The target was UPF0102 protein C3F13_08145 from Chloroflexota.

Target sequence: MKSTRLRTLGKHGESIAAEYLKNKGYTILETNWHSSYGEIDLVASQAGVITFIEVKTRASKSFGPPEVSITPRKLEHMRNSAEYYMAEHPGITNEWRIDAIAIQLQTGNLPPLIEHFENVVS

Starting antibody Fv, each chain numbered sequentially: VH: QVELVQSGAEVKKPGESLKISCKGSGYKVLFYWIGWVRQAPGKGLEWMGIINMITSETRYSPSFQGQVTISADKSISTAYLQWSSLKASDTAMYYCATLNIVDWAYVYWGQGTLVTVSS VL: DIALTQPASVSGSPGQSITISCTGTSSDFGGYDFISWYQQHPGKAPKLMIYDVSERLSGVSNRFSGSKSGNTASLTISGLQAEDEADYYCSSASDSTERTVFGGGTKLTVL

All structures and effects on binding were computed rather than measured.

In the first step, the predicted effect of VL Ser96Asp on binding was positive. The serine, in CDR-L3, had only grazed target Thr4, whereas the aspartate also approached target Lys2, forming a salt bridge with it in later models. Charge complementarity may have helped, although VH Glu57 lost a salt bridge to target Lys11. This variant became the template, the best design so far and the basis for further replacements.

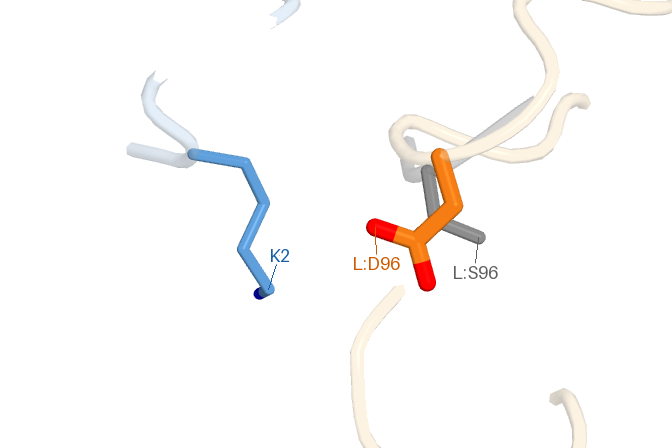
VL Ser96Asp beside target Lys2, with the old side chain gray, the new one orange and the target blue. Dashes in these pictures mark polar contacts in a single prediction; the text counts only contacts that most of the models share.

The next mutant, VL Asp95Glu, was classified by prediction as affinity-neutral. Both acids at this CDR-L3 position lay against target Arg5 and formed a salt bridge with it, so the extra methylene apparently added little. The template kept its aspartate.

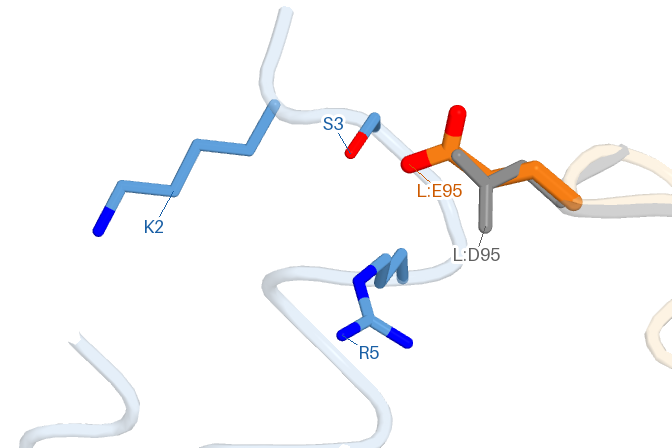
VL Asp95Glu with target Lys2, Ser3 and Arg5.

Against the template, VH Phe31Leu and Asn100Asp with VL Ser58Gly and Glu98Arg were predicted to make a far poorer binder. Originally, VH Phe31 had covered target Ile16, Pro112 and Ile114, VH Asn100 had hydrogen-bonded to the target backbone at Gln106 and Gly108, and VL Glu98 to target Thr8. VL Ser58 had been marginal. The variant could not be placed reliably on the target, leaving the cause unresolved, and it was dropped.

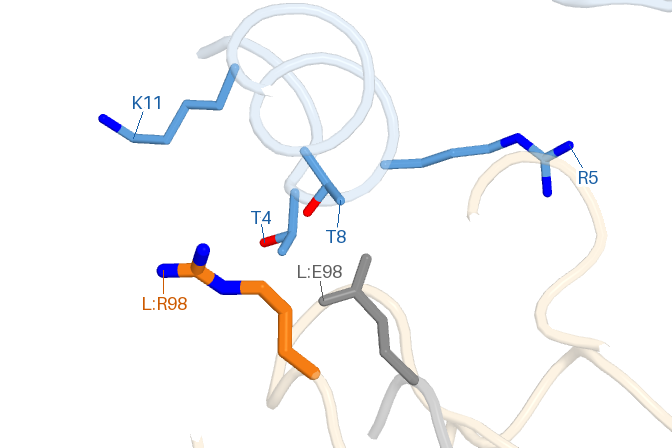
VL Glu98Arg with target Thr4, Arg5, Thr8 and Lys11.

As far as modelled binding went, VH Met53Pro was beneficial. Neither residue at this CDR-H2 position made lasting contact with the target, but VH Trp33 now packed against target His12. Proline restricts the backbone and may have acted indirectly by shaping the loop. It entered the template.

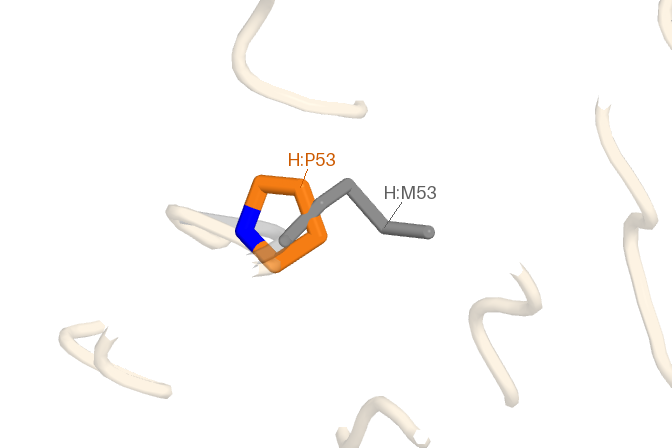
VH Met53Pro, with no target residue near enough to be drawn.

The variant combining VH Trp104Tyr with VL Asp33Glu, Tyr51Phe and Asp96Asn gave predicted affinity on a par with the template. The smaller ring at VH 104 loosened contact with target Arg5, which VL Phe34 picked up. VL Phe51 still rested on target Thr107 and Gly108, and VL 33 remained outside the interface. VL Asn96 gave up the salt bridge to target Lys2, suggesting that it was dispensable in this combination. None was retained.

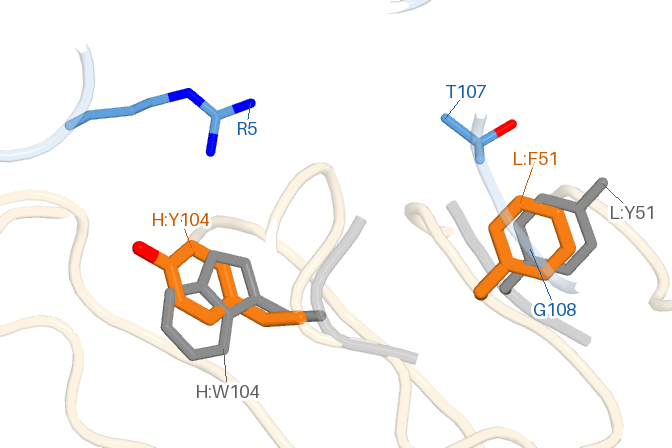
VL Tyr51Phe and VH Trp104Tyr with target Arg5, Thr107 and Gly108.

In the VH Ile54Leu variant, predicted recognition of the target was about the same. The CDR-H2 isoleucine had lain on a target helix at Ser15 and Glu19, and leucine reached Ile16 as well. VH Tyr27, Leu30 and Trp33 lost packing contacts, however, perhaps offsetting the addition. The template was unchanged.

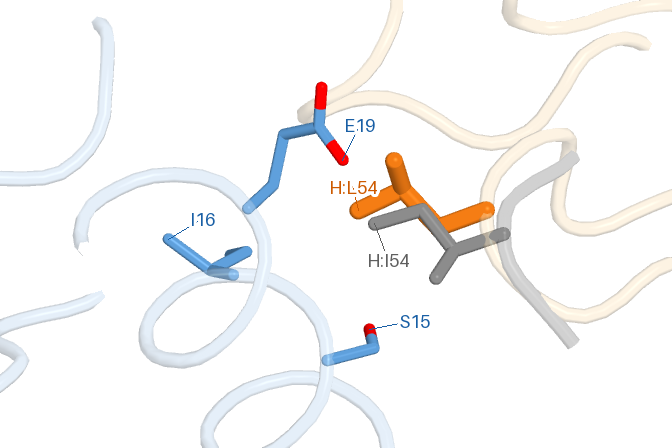
VH Ile54Leu with target Ser15, Ile16 and Glu19.

The joint effect of VH Phe31Tyr, Tyr32Phe, Ile54Leu and Ala105Ser on computed binding was positive. In CDR-H1, Tyr31 kept the backbone hydrogen bond to target His12 and the contacts with target Ile16, Pro112 and Ile114, while extending to Glu19. VH Phe32 settled on target Pro111, which the tyrosine had only brushed, and VH Lys28 joined it there. VH Leu54 again reached target Ile16, and VH Ser105 grazed target Gly108. Aromatic rings pack well on proline, so fuller coverage of this nonpolar patch was a plausible cause, but no single replacement could be credited. All four entered the template.

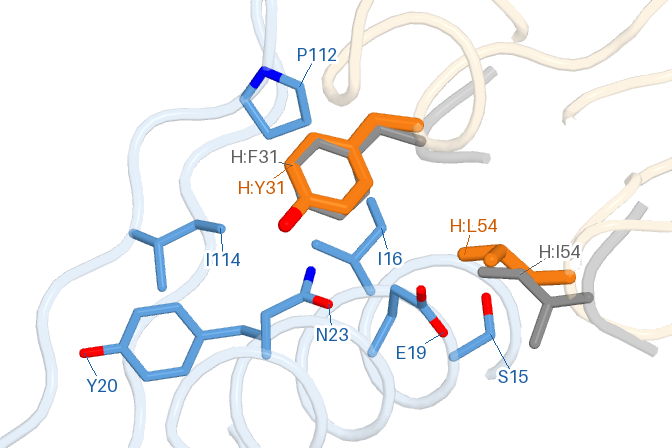
VH Phe31Tyr and Ile54Leu with target Ser15, Ile16, Glu19, Pro112 and Ile114.

A mutant carrying VH Tyr27Phe, Asp103His and Tyr108Trp with VL Asp95Ile was classed as affinity-reducing in the predictions. VH His103 and Trp108 preserved their predecessors' contacts with the target loop from Thr107 to Asn109, and VH 27 had no persistent contact before or after. VL Ile95 lost the packing on target Lys2 and Arg5 and the salt bridge to the latter. That loss was conspicuous, but this step did not isolate it. The set was discarded.

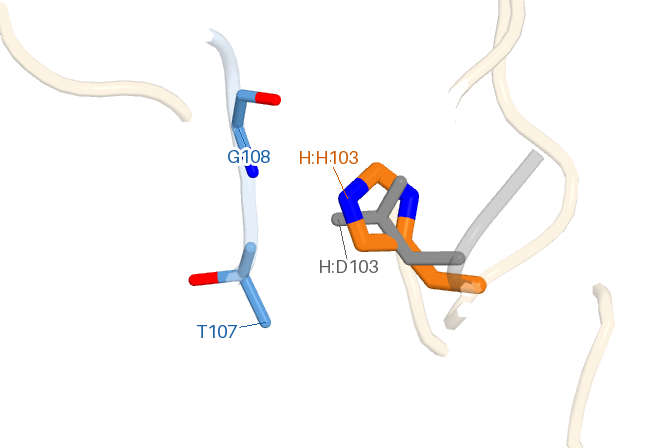
VH Asp103His with target Thr107 and Gly108.

Relative to the template, VL Tyr32Leu, Tyr51Phe, Asp95Lys and Asp96Ile were predicted to leave binding essentially unchanged. VL 32 stayed clear of the target, and VL Phe51 kept the tyrosine's packing. The salt bridges to target Lys2 and Arg5 both disappeared, and the contacts did not explain why this was tolerated. The result cautioned against blaming the preceding decline on VL 95 alone. The template stood.

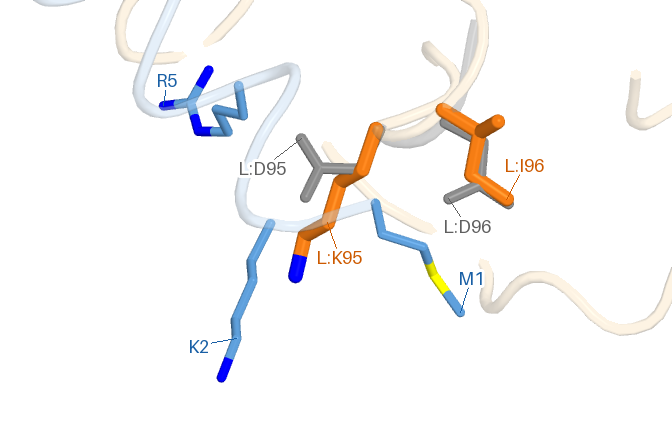
VL Asp95Lys and Asp96Ile with target Met1, Lys2 and Arg5.

For binding to the target, VH Leu54Gln was computed to be detrimental. Glutamine still touched target Ser15 and Glu19 and added a hydrogen bond to the Ser15 backbone, but it left Ile16, while VH Phe32 lost its packing on target Pro111. The polar bond apparently did not repay the lost nonpolar contact, and leucine stayed.

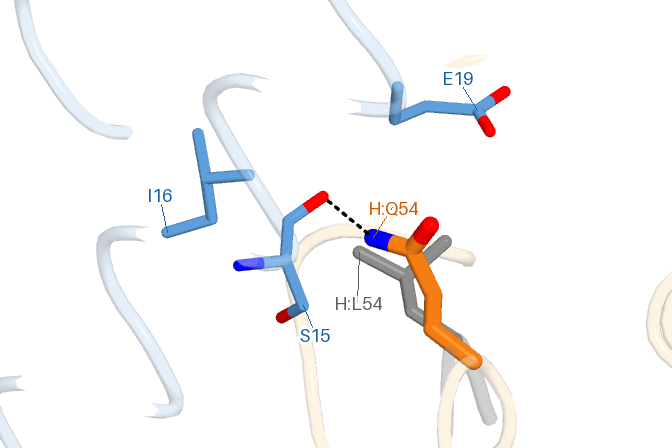
VH Leu54Gln with target Ser15, Ile16 and Glu19.

Variant VL Asp33Tyr led to parity in predicted affinity. Neither side chain at this CDR-L1 position engaged the target steadily, which probably explained the indifference to size and charge. It was not adopted.

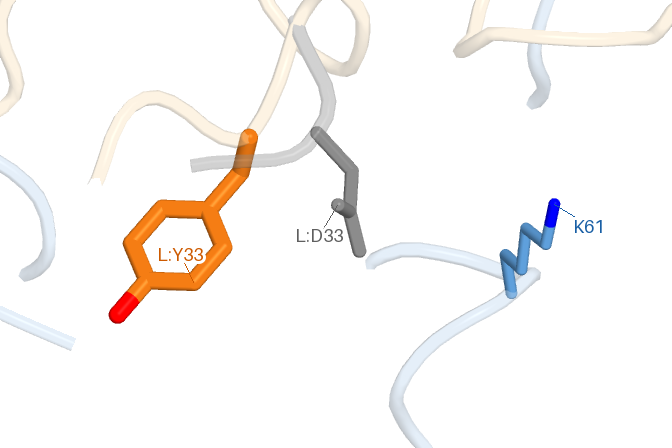
VL Asp33Tyr with target Lys61.

In the variant with VH Leu54Lys, Arg59Ser and Tyr108His plus VL Tyr51Glu, modelled recognition was far poorer. No dependable complex emerged, so only the former contacts offered clues. Charges had replaced side chains packed against the target helix (VH 54) and target Thr107 and Gly108 (VL 51). The arginine bonded to target Thr8 was also gone, and the ring on target Asn109 was altered. Burying charge is costly, but any of the four could have contributed, and none was kept.

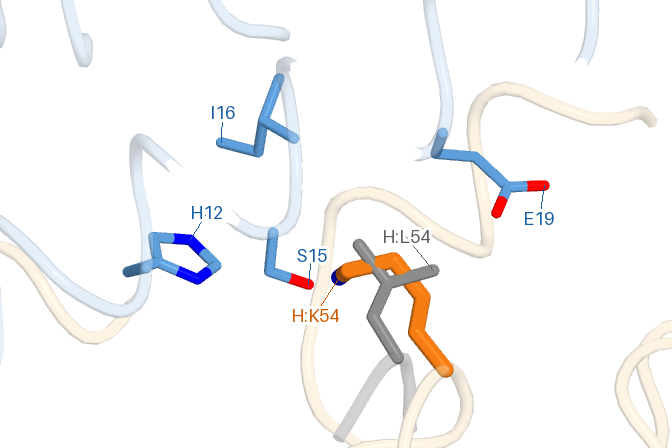
VH Leu54Lys with target His12, Ser15, Ile16 and Glu19.

The predicted effect of VH Trp33Gln on binding was strongly negative. The CDR-H1 tryptophan had rested against target Thr8 and hydrogen-bonded to target His12. Glutamine did neither, and the bond from VH Arg59 to target Thr8 also vanished. An indole holds its hydrogen-bond donor on a broad, rigid surface, which a flexible amide seemingly could not imitate. Tryptophan was retained.

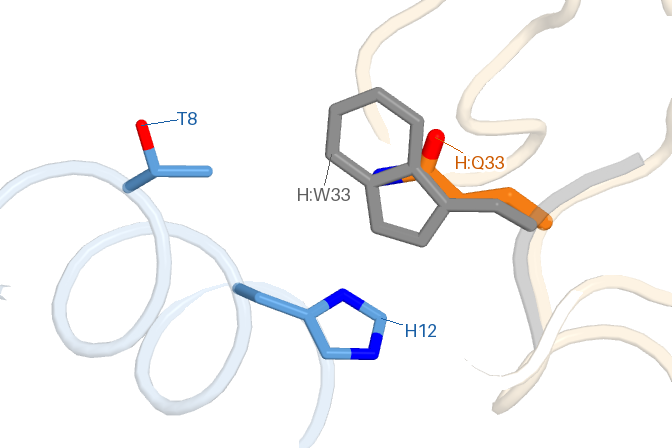
VH Trp33Gln with target Thr8 and His12.

The computed classification of mutant VH Asn52Ser was affinity-neutral. The CDR-H2 asparagine had merely skimmed target His12 and Ser15, so presumably little was lost when the shorter serine fell out of contact. The template remained as before.

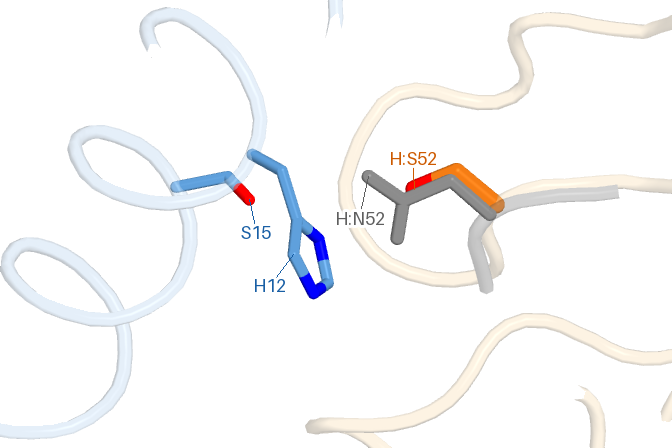
VH Asn52Ser with target His12 and Ser15.

Compared with the template, VH Lys28Phe, Leu30Arg, Trp33Asn and Asp103Ser were predicted to yield a much poorer binder. VH Phe28 stayed on target Pro111, and VH Arg30 gained a salt bridge to target Glu19. However, VH Asn33 scarcely reached target His12, and VH Ser103 lost the aspartate's hold on target Thr107 and the Gly108 backbone. Given the result with glutamine at VH 33, removing the tryptophan was a likely contributor. The set was rejected.

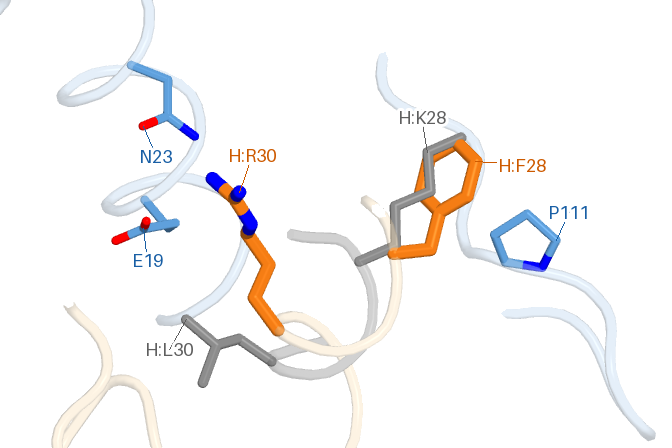
VH Lys28Phe and Leu30Arg with target Glu19, Asn23 and Pro111.

As far as expected binding was concerned, VL Leu57Ala was neutral. Shortening this CDR-L2 side chain removed its contact with target Asn109, perhaps cheaply because VH Val107 and Tyr108 also lay against that residue. The replacement was not carried forward.

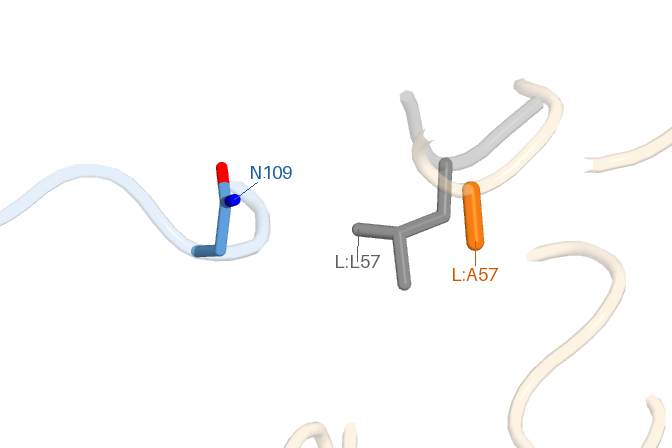
VL Leu57Ala with target Asn109.

Variant VH Leu54Phe brought a loss of predicted affinity. The ring lay on target Ser15 and Ala18, abandoning Ile16 and Glu19, and VH Phe32 again lost its packing on target Pro111. Hydrophobicity alone thus appeared insufficient without a shape that fitted the helix. The template kept leucine.

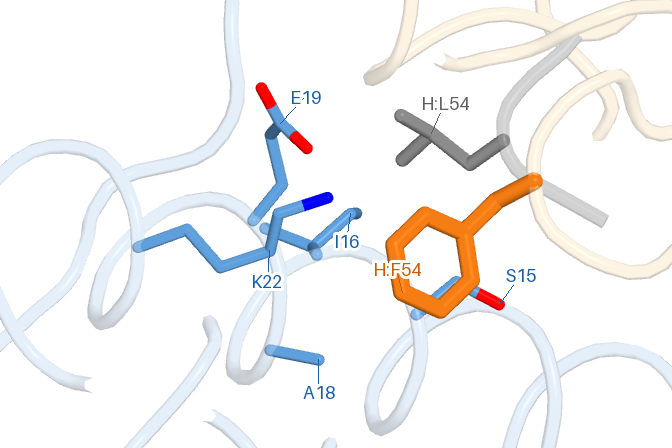
VH Leu54Phe with target Ser15, Ile16, Ala18, Glu19 and Lys22.

The best design overall was the template from the seventh step, carrying VH Phe31Tyr, Tyr32Phe, Met53Pro, Ile54Leu and Ala105Ser with VL Ser96Asp. It was predicted to bind far better than the starting Fv, and its interface was modelled with confidence.

Final sequence: VH: QVELVQSGAEVKKPGESLKISCKGSGYKVLYFWIGWVRQAPGKGLEWMGIINPLTSETRYSPSFQGQVTISADKSISTAYLQWSSLKASDTAMYYCATLNIVDWSYVYWGQGTLVTVSS VL: DIALTQPASVSGSPGQSITISCTGTSSDFGGYDFISWYQQHPGKAPKLMIYDVSERLSGVSNRFSGSKSGNTASLTISGLQAEDEADYYCSSASDDTERTVFGGGTKLTVL

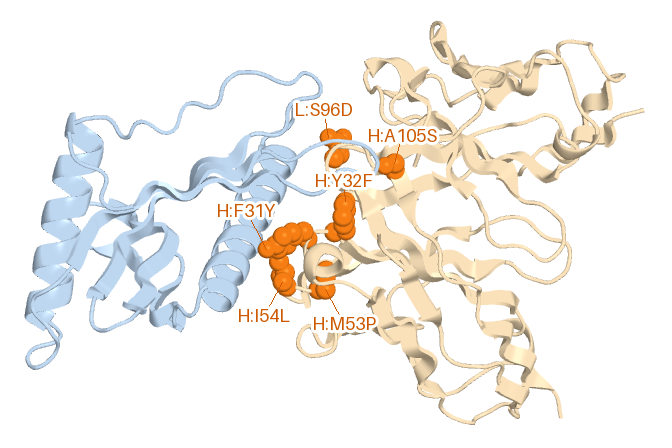
The whole final complex, with the target pale blue, the binder pale orange and side chains that differ from the start as orange spheres.

Taken together, the predictions favored an interface carried mainly by VH. The clearest requirement was tryptophan at VH 33, against target Thr8 and His12. VH 54 was best served by a branched aliphatic side chain, leucine or isoleucine, beside target Ser15 and Glu19, with proline preceding it. Tyrosine at VH 31 and phenylalanine at VH 32, favored as part of a group, covered target Ile16, Pro111, Pro112 and Ile114. In CDR-H3, Ile101 and Val102 bonded through their backbone to target Arg5, while the polar Asn100 and Asp103 held the target loop around Gly108, although none was tested alone.

An acid at VL 96, near target Lys2, improved on serine, but the CDR-L3 salt bridges were dispensable in some combinations. VL 33, VL 57 and VH 52 tolerated the replacements tried. The predictions disfavored an amide at VH 33, glutamine or phenylalanine at VH 54 and, less certainly, new charges at packed positions. An added hydrogen bond or salt bridge did not rescue the variants that gave up packing on the target helix.